User: The target is a conserved domain protein from Alphaproteobacteria.

Target sequence: MAAIYRVEGMTCQGCANSVSRAIETQTGATRALVDLTAGTVSVEGQVSEAEVRSAIEAAGFDFKGTV

Starting nanobody: EVQLVESGGGLVQPGGSLRLSCAASGFTFGIGDTIHWVRRAPGKGEELVARIYLDDGTTYYADSVKGRFTISADISKNTAYLQMNSLRVEDTAVYYCARDRKENINNRLIVVGSHWGQGTLVTVSS

Backbone model:
């Protein structure tokens, strides 16, 4: 089951990789996959919104809620 | 033919150790790959146990196994490992090795390859 979150500040592929890695290493999510055009990250696994927000903000990006 | 083959499972007493192997065939582990160990205990869903990113060796461990399990990979042997120490009865499960390859395509970070092994049984019992 995947949840989709809005993230601002992702401007390049390096940013997408950083967000994905931060979520996967800090939350234990199965996968975190990024759509730069939509400004979203899809998070697979049993991971809370709070954990995802913390990982995204620690990586320096702007968590903007659930899609 | 592309496959992952796990081995090294078996019956072990609590406090014992096992080393699981995950050998890739038909493709080569590379820097773009992430290797996971996932386990499924009777009556439970799947639990991510450990993960290693092959580009820089970054690892992740579930809280339930931190300090006891170590994931590693030897790209030259096309094999990943899970060293399991201080085993407990609750570690009893079928252990699966999985490989994901991610790429950025059309401004999306997506999984372009995903392979799973058939699993190896680990039983921890007196």
């Amino acid at each position: 089951m995947a949840a989709i979150y809005r993230v601002e500040g992702m401007t390049c592929q390096g940013c997408a990789n950083s967000v994905s890695r931060a979520i996967e290493t800090q939350t234990g999510a199965t996968r975190a996959l990024v759509d730069l055009t939509a400004g979203t990250v899809s998070v697979e696994g049993q991971v809370s919104e709070a954990e995802v927000r913390s990982a995204i903000e620690a990586a320096g990006f702007d968590f903007k809620g659930t899609v | 033919e592309v496959q992952l083959v796990e081995s090294g499972g078996g019956l072990v007493q609590p406090g014992g150790s096992l080393r699981l192997s995950c050998a890739a065939s038909g493709f080569t582990f590379g820097i773009g790959d992430t290797i996971h160990w996932v386990r499924r205990a009777p009556g439970k869903g799947e639990e991510l146990v450990a993960r290693i990113y092959l580009d820089d060796g970054t690892t992740y461990y579930a809280d339930s196994v931190k300090g006891r399990f170590t994931i590693s990979a030897d790209i030259s042997k096309n094999t990943a490992y899970l060293q399991m120490n201080s085993l407990r009865v609750e570690d009893t499960a079928v252990y699966y090795c999985a490989r994901d390859r991610k790429e950025n395509i059309n401004n999306r970070l997506i999984v372009v390859g995903s392979h799973w092994g058939q699993g190896t049984l680990v039983t921890v019992s007196s």

Model: All structures and binding effects here come from computation, not measurement.

User: What happens with Y53->W and N106->G as the first step?

Model: The pair scores above the starting design and becomes the incumbent. In CDR2, W53 keeps tyrosine's packing against target R21 and T25, and rests on target E24 instead of hydrogen bonding to it. In CDR3, N106 has no lasting contact, whereas the G106 backbone hydrogen bonds to target Q13. Either substitution could supply the gain.

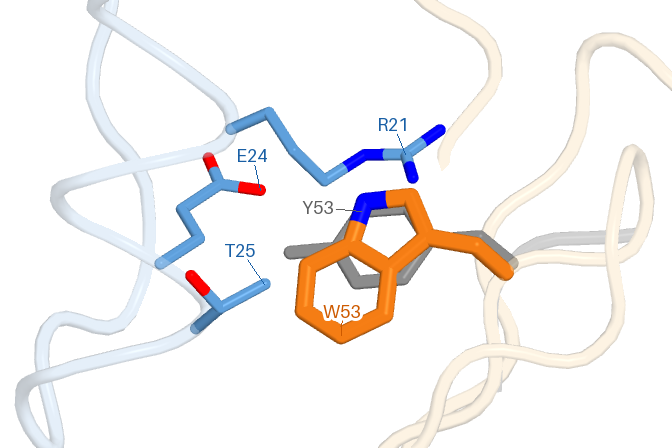
Y53->W beside target R21, E24 and T25, with the old side chain gray, the new one orange and the target blue. Only one of the repeated predictions is pictured each time, with dashes for its possible hydrogen bonds; the text counts only contacts that most of the models share.

User: What about D55->E with L109->V?

Model: This scores far below the incumbent. D55 in CDR2 forms a salt bridge with target R21, while L109 in CDR3 lies against target A16 and V34 and pairs its backbone with the latter. The variant cannot be placed reliably on the target, so its contacts are unknown.

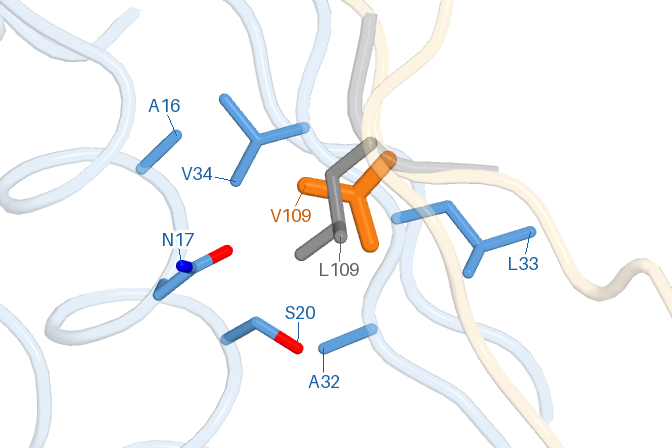
L109->V near target A16, L33 and V34.

User: And R51->N with D55->L?

Model: They underperform in silico. R51 in CDR2 hydrogen bonds to the target backbone at E24, A29 and T30, but the shorter asparagine reaches only E24. L55 gives up the salt bridge to target R21. Both losses plausibly matter, despite some new packing nearby.

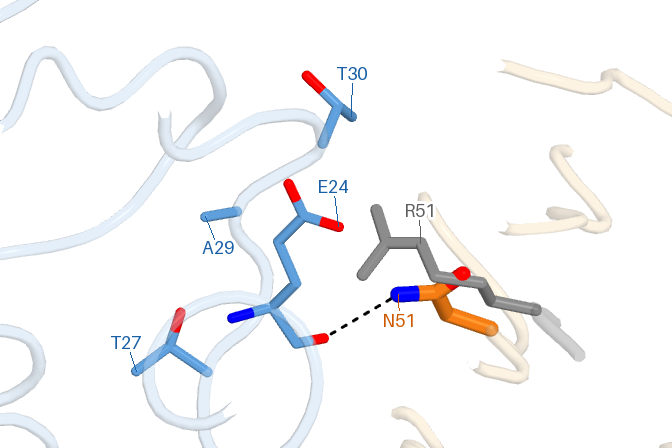
R51->N with target E24, T27, A29 and T30.

User: How do D56->K and S114->N fare?

Model: Together they score far below the incumbent. D56 makes a second salt bridge to target R21, and S114 in CDR3 hydrogen bonds to target R31. No dependable binding arrangement emerges for the variant. Lysine may repel target R21, though this step cannot separate the two substitutions.

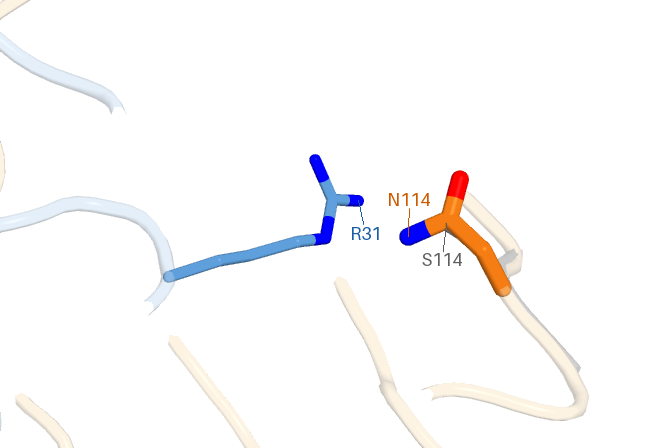
S114->N near target R31, overlaid on the earlier design's pose.

User: What does L109->V do alongside V111->L?

Model: The design underperforms badly in silico. In the incumbent, L109 covers target A16 and V34, and V111 sits against R31 and L33 on a target strand. The variant's placement is uncertain. Both substitutions stay hydrophobic, which suggests that shape matters in this stretch of CDR3.

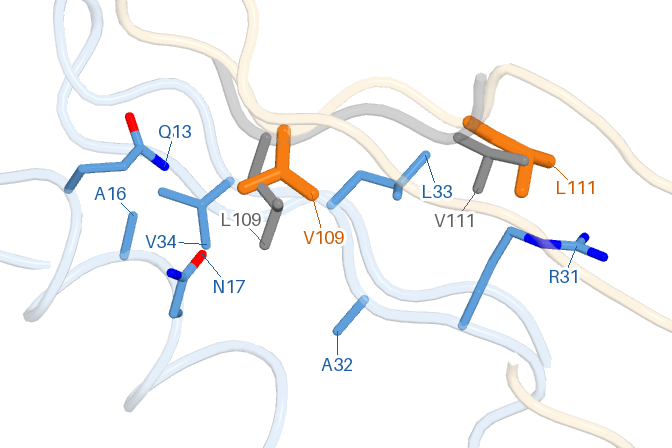
L109->V and V111->L among target A16, R31, L33 and V34.

User: How about R51->M with N107->W?

Model: That scores far below the incumbent, with no trustworthy model of the complex. Methionine cannot donate the hydrogen bonds that R51 offers the target backbone. Tryptophan replaces a CDR3 residue that touches target L36, pairs with its backbone and hydrogen bonds to target T37. Either change could contribute.

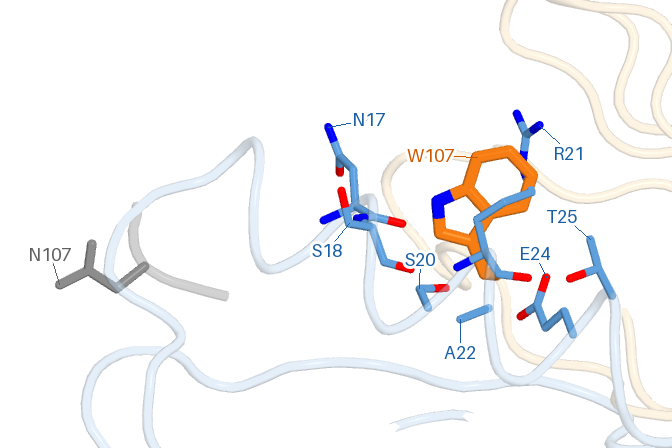
N107->W overlaid on the earlier design's pose, with target residues including N17, R21 and E24.

User: And W53->Y with N107->G?

Model: In silico, it underperforms by a wide margin. Y53 trades packing against target E24 for a hydrogen bond. G107 keeps the backbone bond to target L36 but loses the packing there and the bond to target T37. Other contacts vanish too, including that of G106 with target Q13, hinting at a broader loosening.

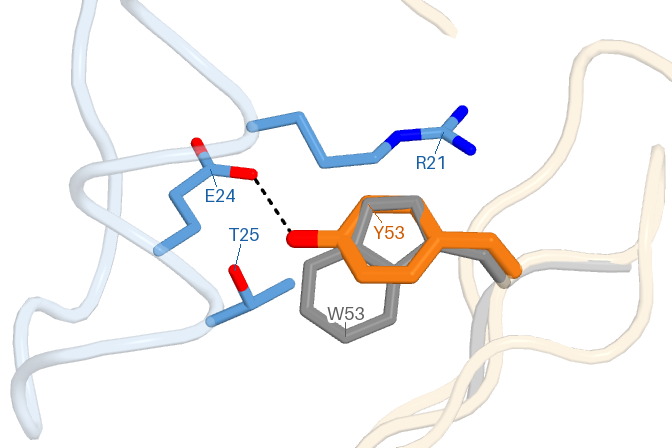
W53->Y beside target R21, E24 and T25.

User: What comes of K102->H and R108->Y?

Model: These CDR3 substitutions score below the incumbent. K102 forms a salt bridge with target E24 and leans on target L33, whereas histidine, shorter and mostly neutral, only hydrogen bonds to E24. Position 108 touches target D35 either way. The contacts point toward position 102 without isolating it.

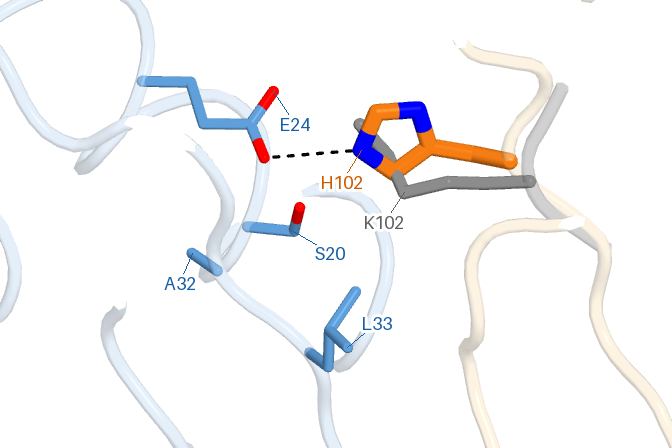
K102->H with target S20, E24, A32 and L33.

User: What about D55->R alone?

Model: It scores far below the incumbent. The aspartate that pairs with target R21 becomes a positive residue, and the nanobody no longer docks convincingly. Exchanging attraction for repulsion is the likely cause.

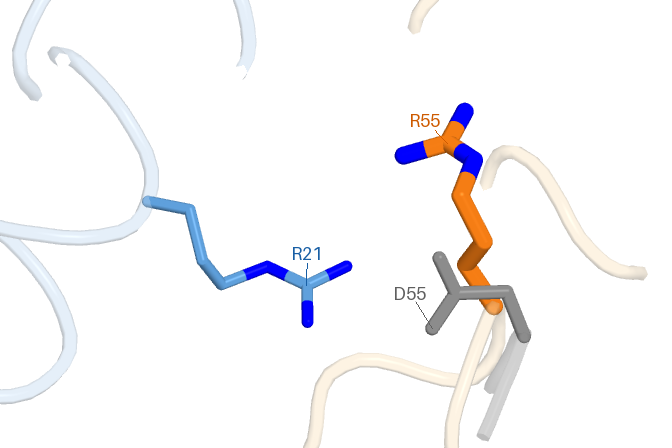
D55->R near target R21, overlaid on the earlier design's pose.

User: And N107->W alone?

Model: This substitution underperforms in silico. W107 retains the backbone bond and packing with target L36 but drops the hydrogen bond to target T37. Glycine also lacks that bond, so a small polar side chain seems to suit this target loop.

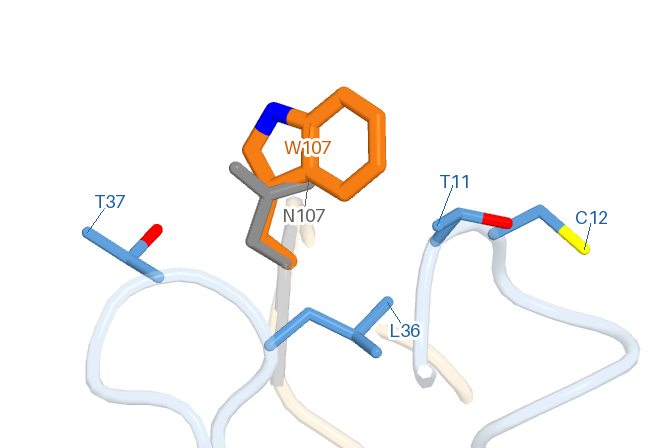
N107->W beside target T11, C12, L36 and T37.

User: How does D100->Y compare?

Model: It scores about level with the incumbent, which stays. In CDR3, the salt bridge from D100 to target R31 gives way to a hydrogen bond and packing, while binder S114 loses its bond to that arginine. The gains and losses may cancel.

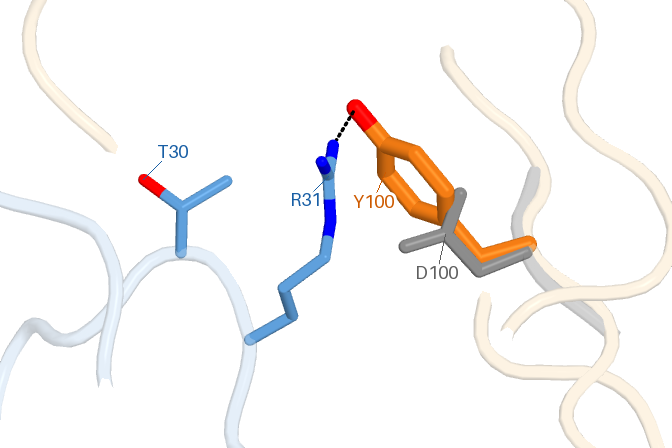
D100->Y next to target T30 and R31.

User: What about R108->L with G113->D?

Model: The pair outperforms the incumbent in silico, and both substitutions carry forward. L108 rests against target D35 as arginine does, and position 113, also in CDR3, has no persistent target contact before or after. The contacts do not explain the gain.

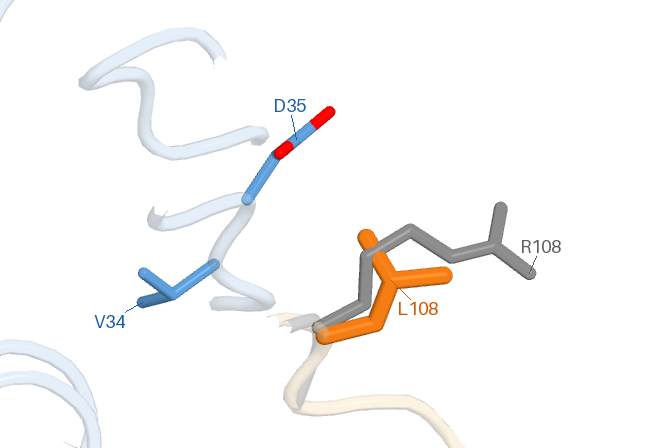
R108->L beside target V34 and D35.

User: And T34->S in the nanobody?

Model: It scores above the incumbent and replaces it. Neither residue at this CDR1 position holds on to the target. Elsewhere, R51 exchanges its bond to the backbone of target E24 for a salt bridge, W53 adds a hydrogen bond to that glutamate, and binder Y60 leaves target T27. The benefit may be indirect, with the smaller serine letting neighbors settle differently.

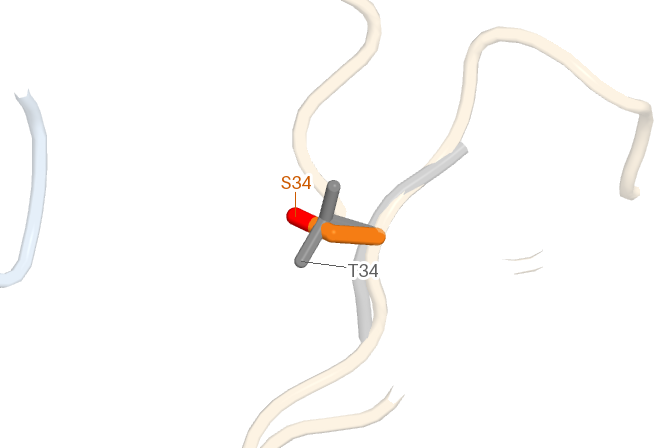
T34->S, with no target residue close enough to draw.

User: What happens with W53->E and V111->E?

Model: The result scores far below the incumbent and has no reliable placement. W53 lies along the target helix at R21, E24 and T25, and V111 against target R31 and L33. Glutamates put charge into both packing sites, and E53 may also repel target E24.

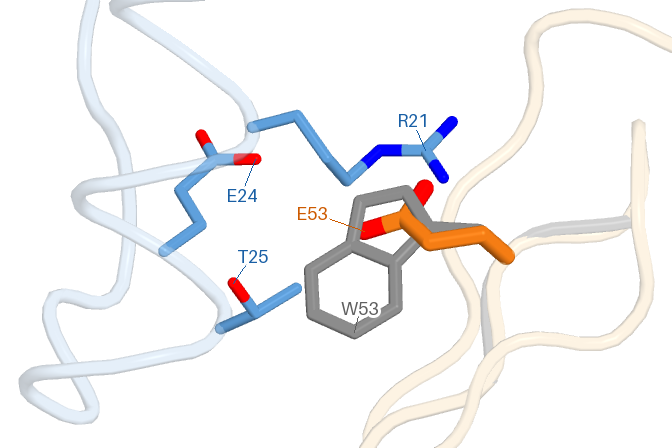
W53->E near target R21, E24 and T25, overlaid on the earlier design's pose.

User: How about W53->Y with G106->N?

Model: Reversing the first step underperforms heavily in silico. Y53 still hydrogen bonds to target E24 but stops packing against it, N106 loses the bond to target Q13, and R51 loses its salt bridge to target E24. This supports W53 and G106 as a pair, without dividing the credit.

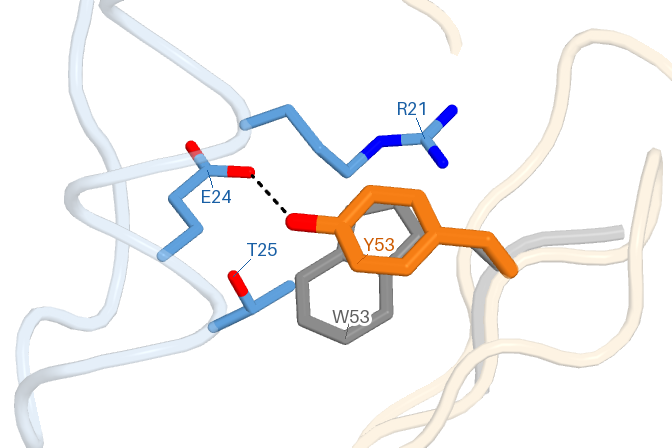
W53->Y with target R21, E24 and T25.

User: And L109->I?

Model: Isoleucine scores far below leucine. It keeps the contacts with target A16 and V34 and adds target L33, while R51 loses its bond to the backbone of target A29. That hardly explains so large a drop. Branching next to the backbone may fit poorly here, which would agree with both steps containing L109->V.

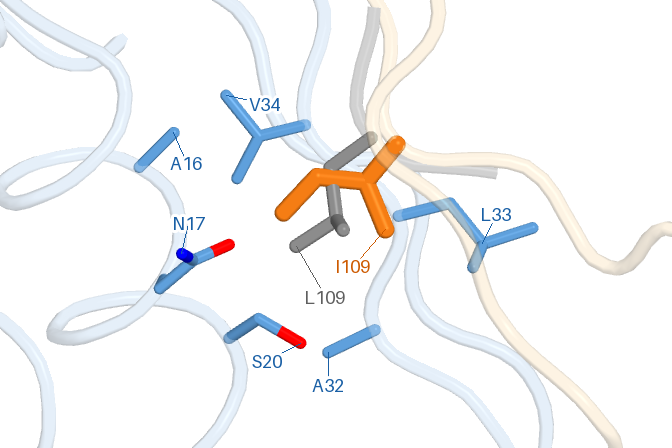
L109->I among target A16, L33 and V34.

User: Which design comes out best?

Model: The incumbent carrying T34->S, Y53->W, N106->G, R108->L and G113->D, which scores far above the start and has a confidently predicted interface.

Final nanobody: EVQLVESGGGLVQPGGSLRLSCAASGFTFGIGDSIHWVRRAPGKGEELVARIWLDDGTTYYADSVKGRFTISADISKNTAYLQMNSLRVEDTAVYYCARDRKENIGNLLIVVDSHWGQGTLVTVSS

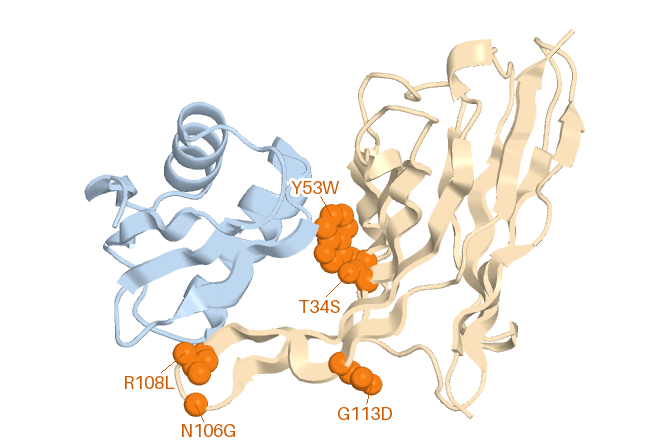
The final complex, with the target pale blue, the nanobody pale orange and side chains that differ from the start as orange spheres.

User: What does this target want from a binder?

Model: Along the target helix, the predictions favor aspartates at 55 and 56 facing target R21, and long, positive R51 and K102 around target E24, with R51 also reaching the target backbone. They favor a broad aromatic at 53 together with glycine at 106.

Along the target strand and adjoining loop, they favor small, polar N107, leucine specifically at 109, and probably compact, hydrophobic V111. Serine at binder position 34 and the L108 and D113 pair are favored without making new contacts themselves, while position 100 tolerates aspartate or tyrosine.

The predictions argue against positive charge facing target R21, tryptophan at 107 and isoleucine at 109. On the weaker evidence of paired substitutions, they also disfavor valine at 109, replacing R51 or K102, and putting acids at 53 and 111.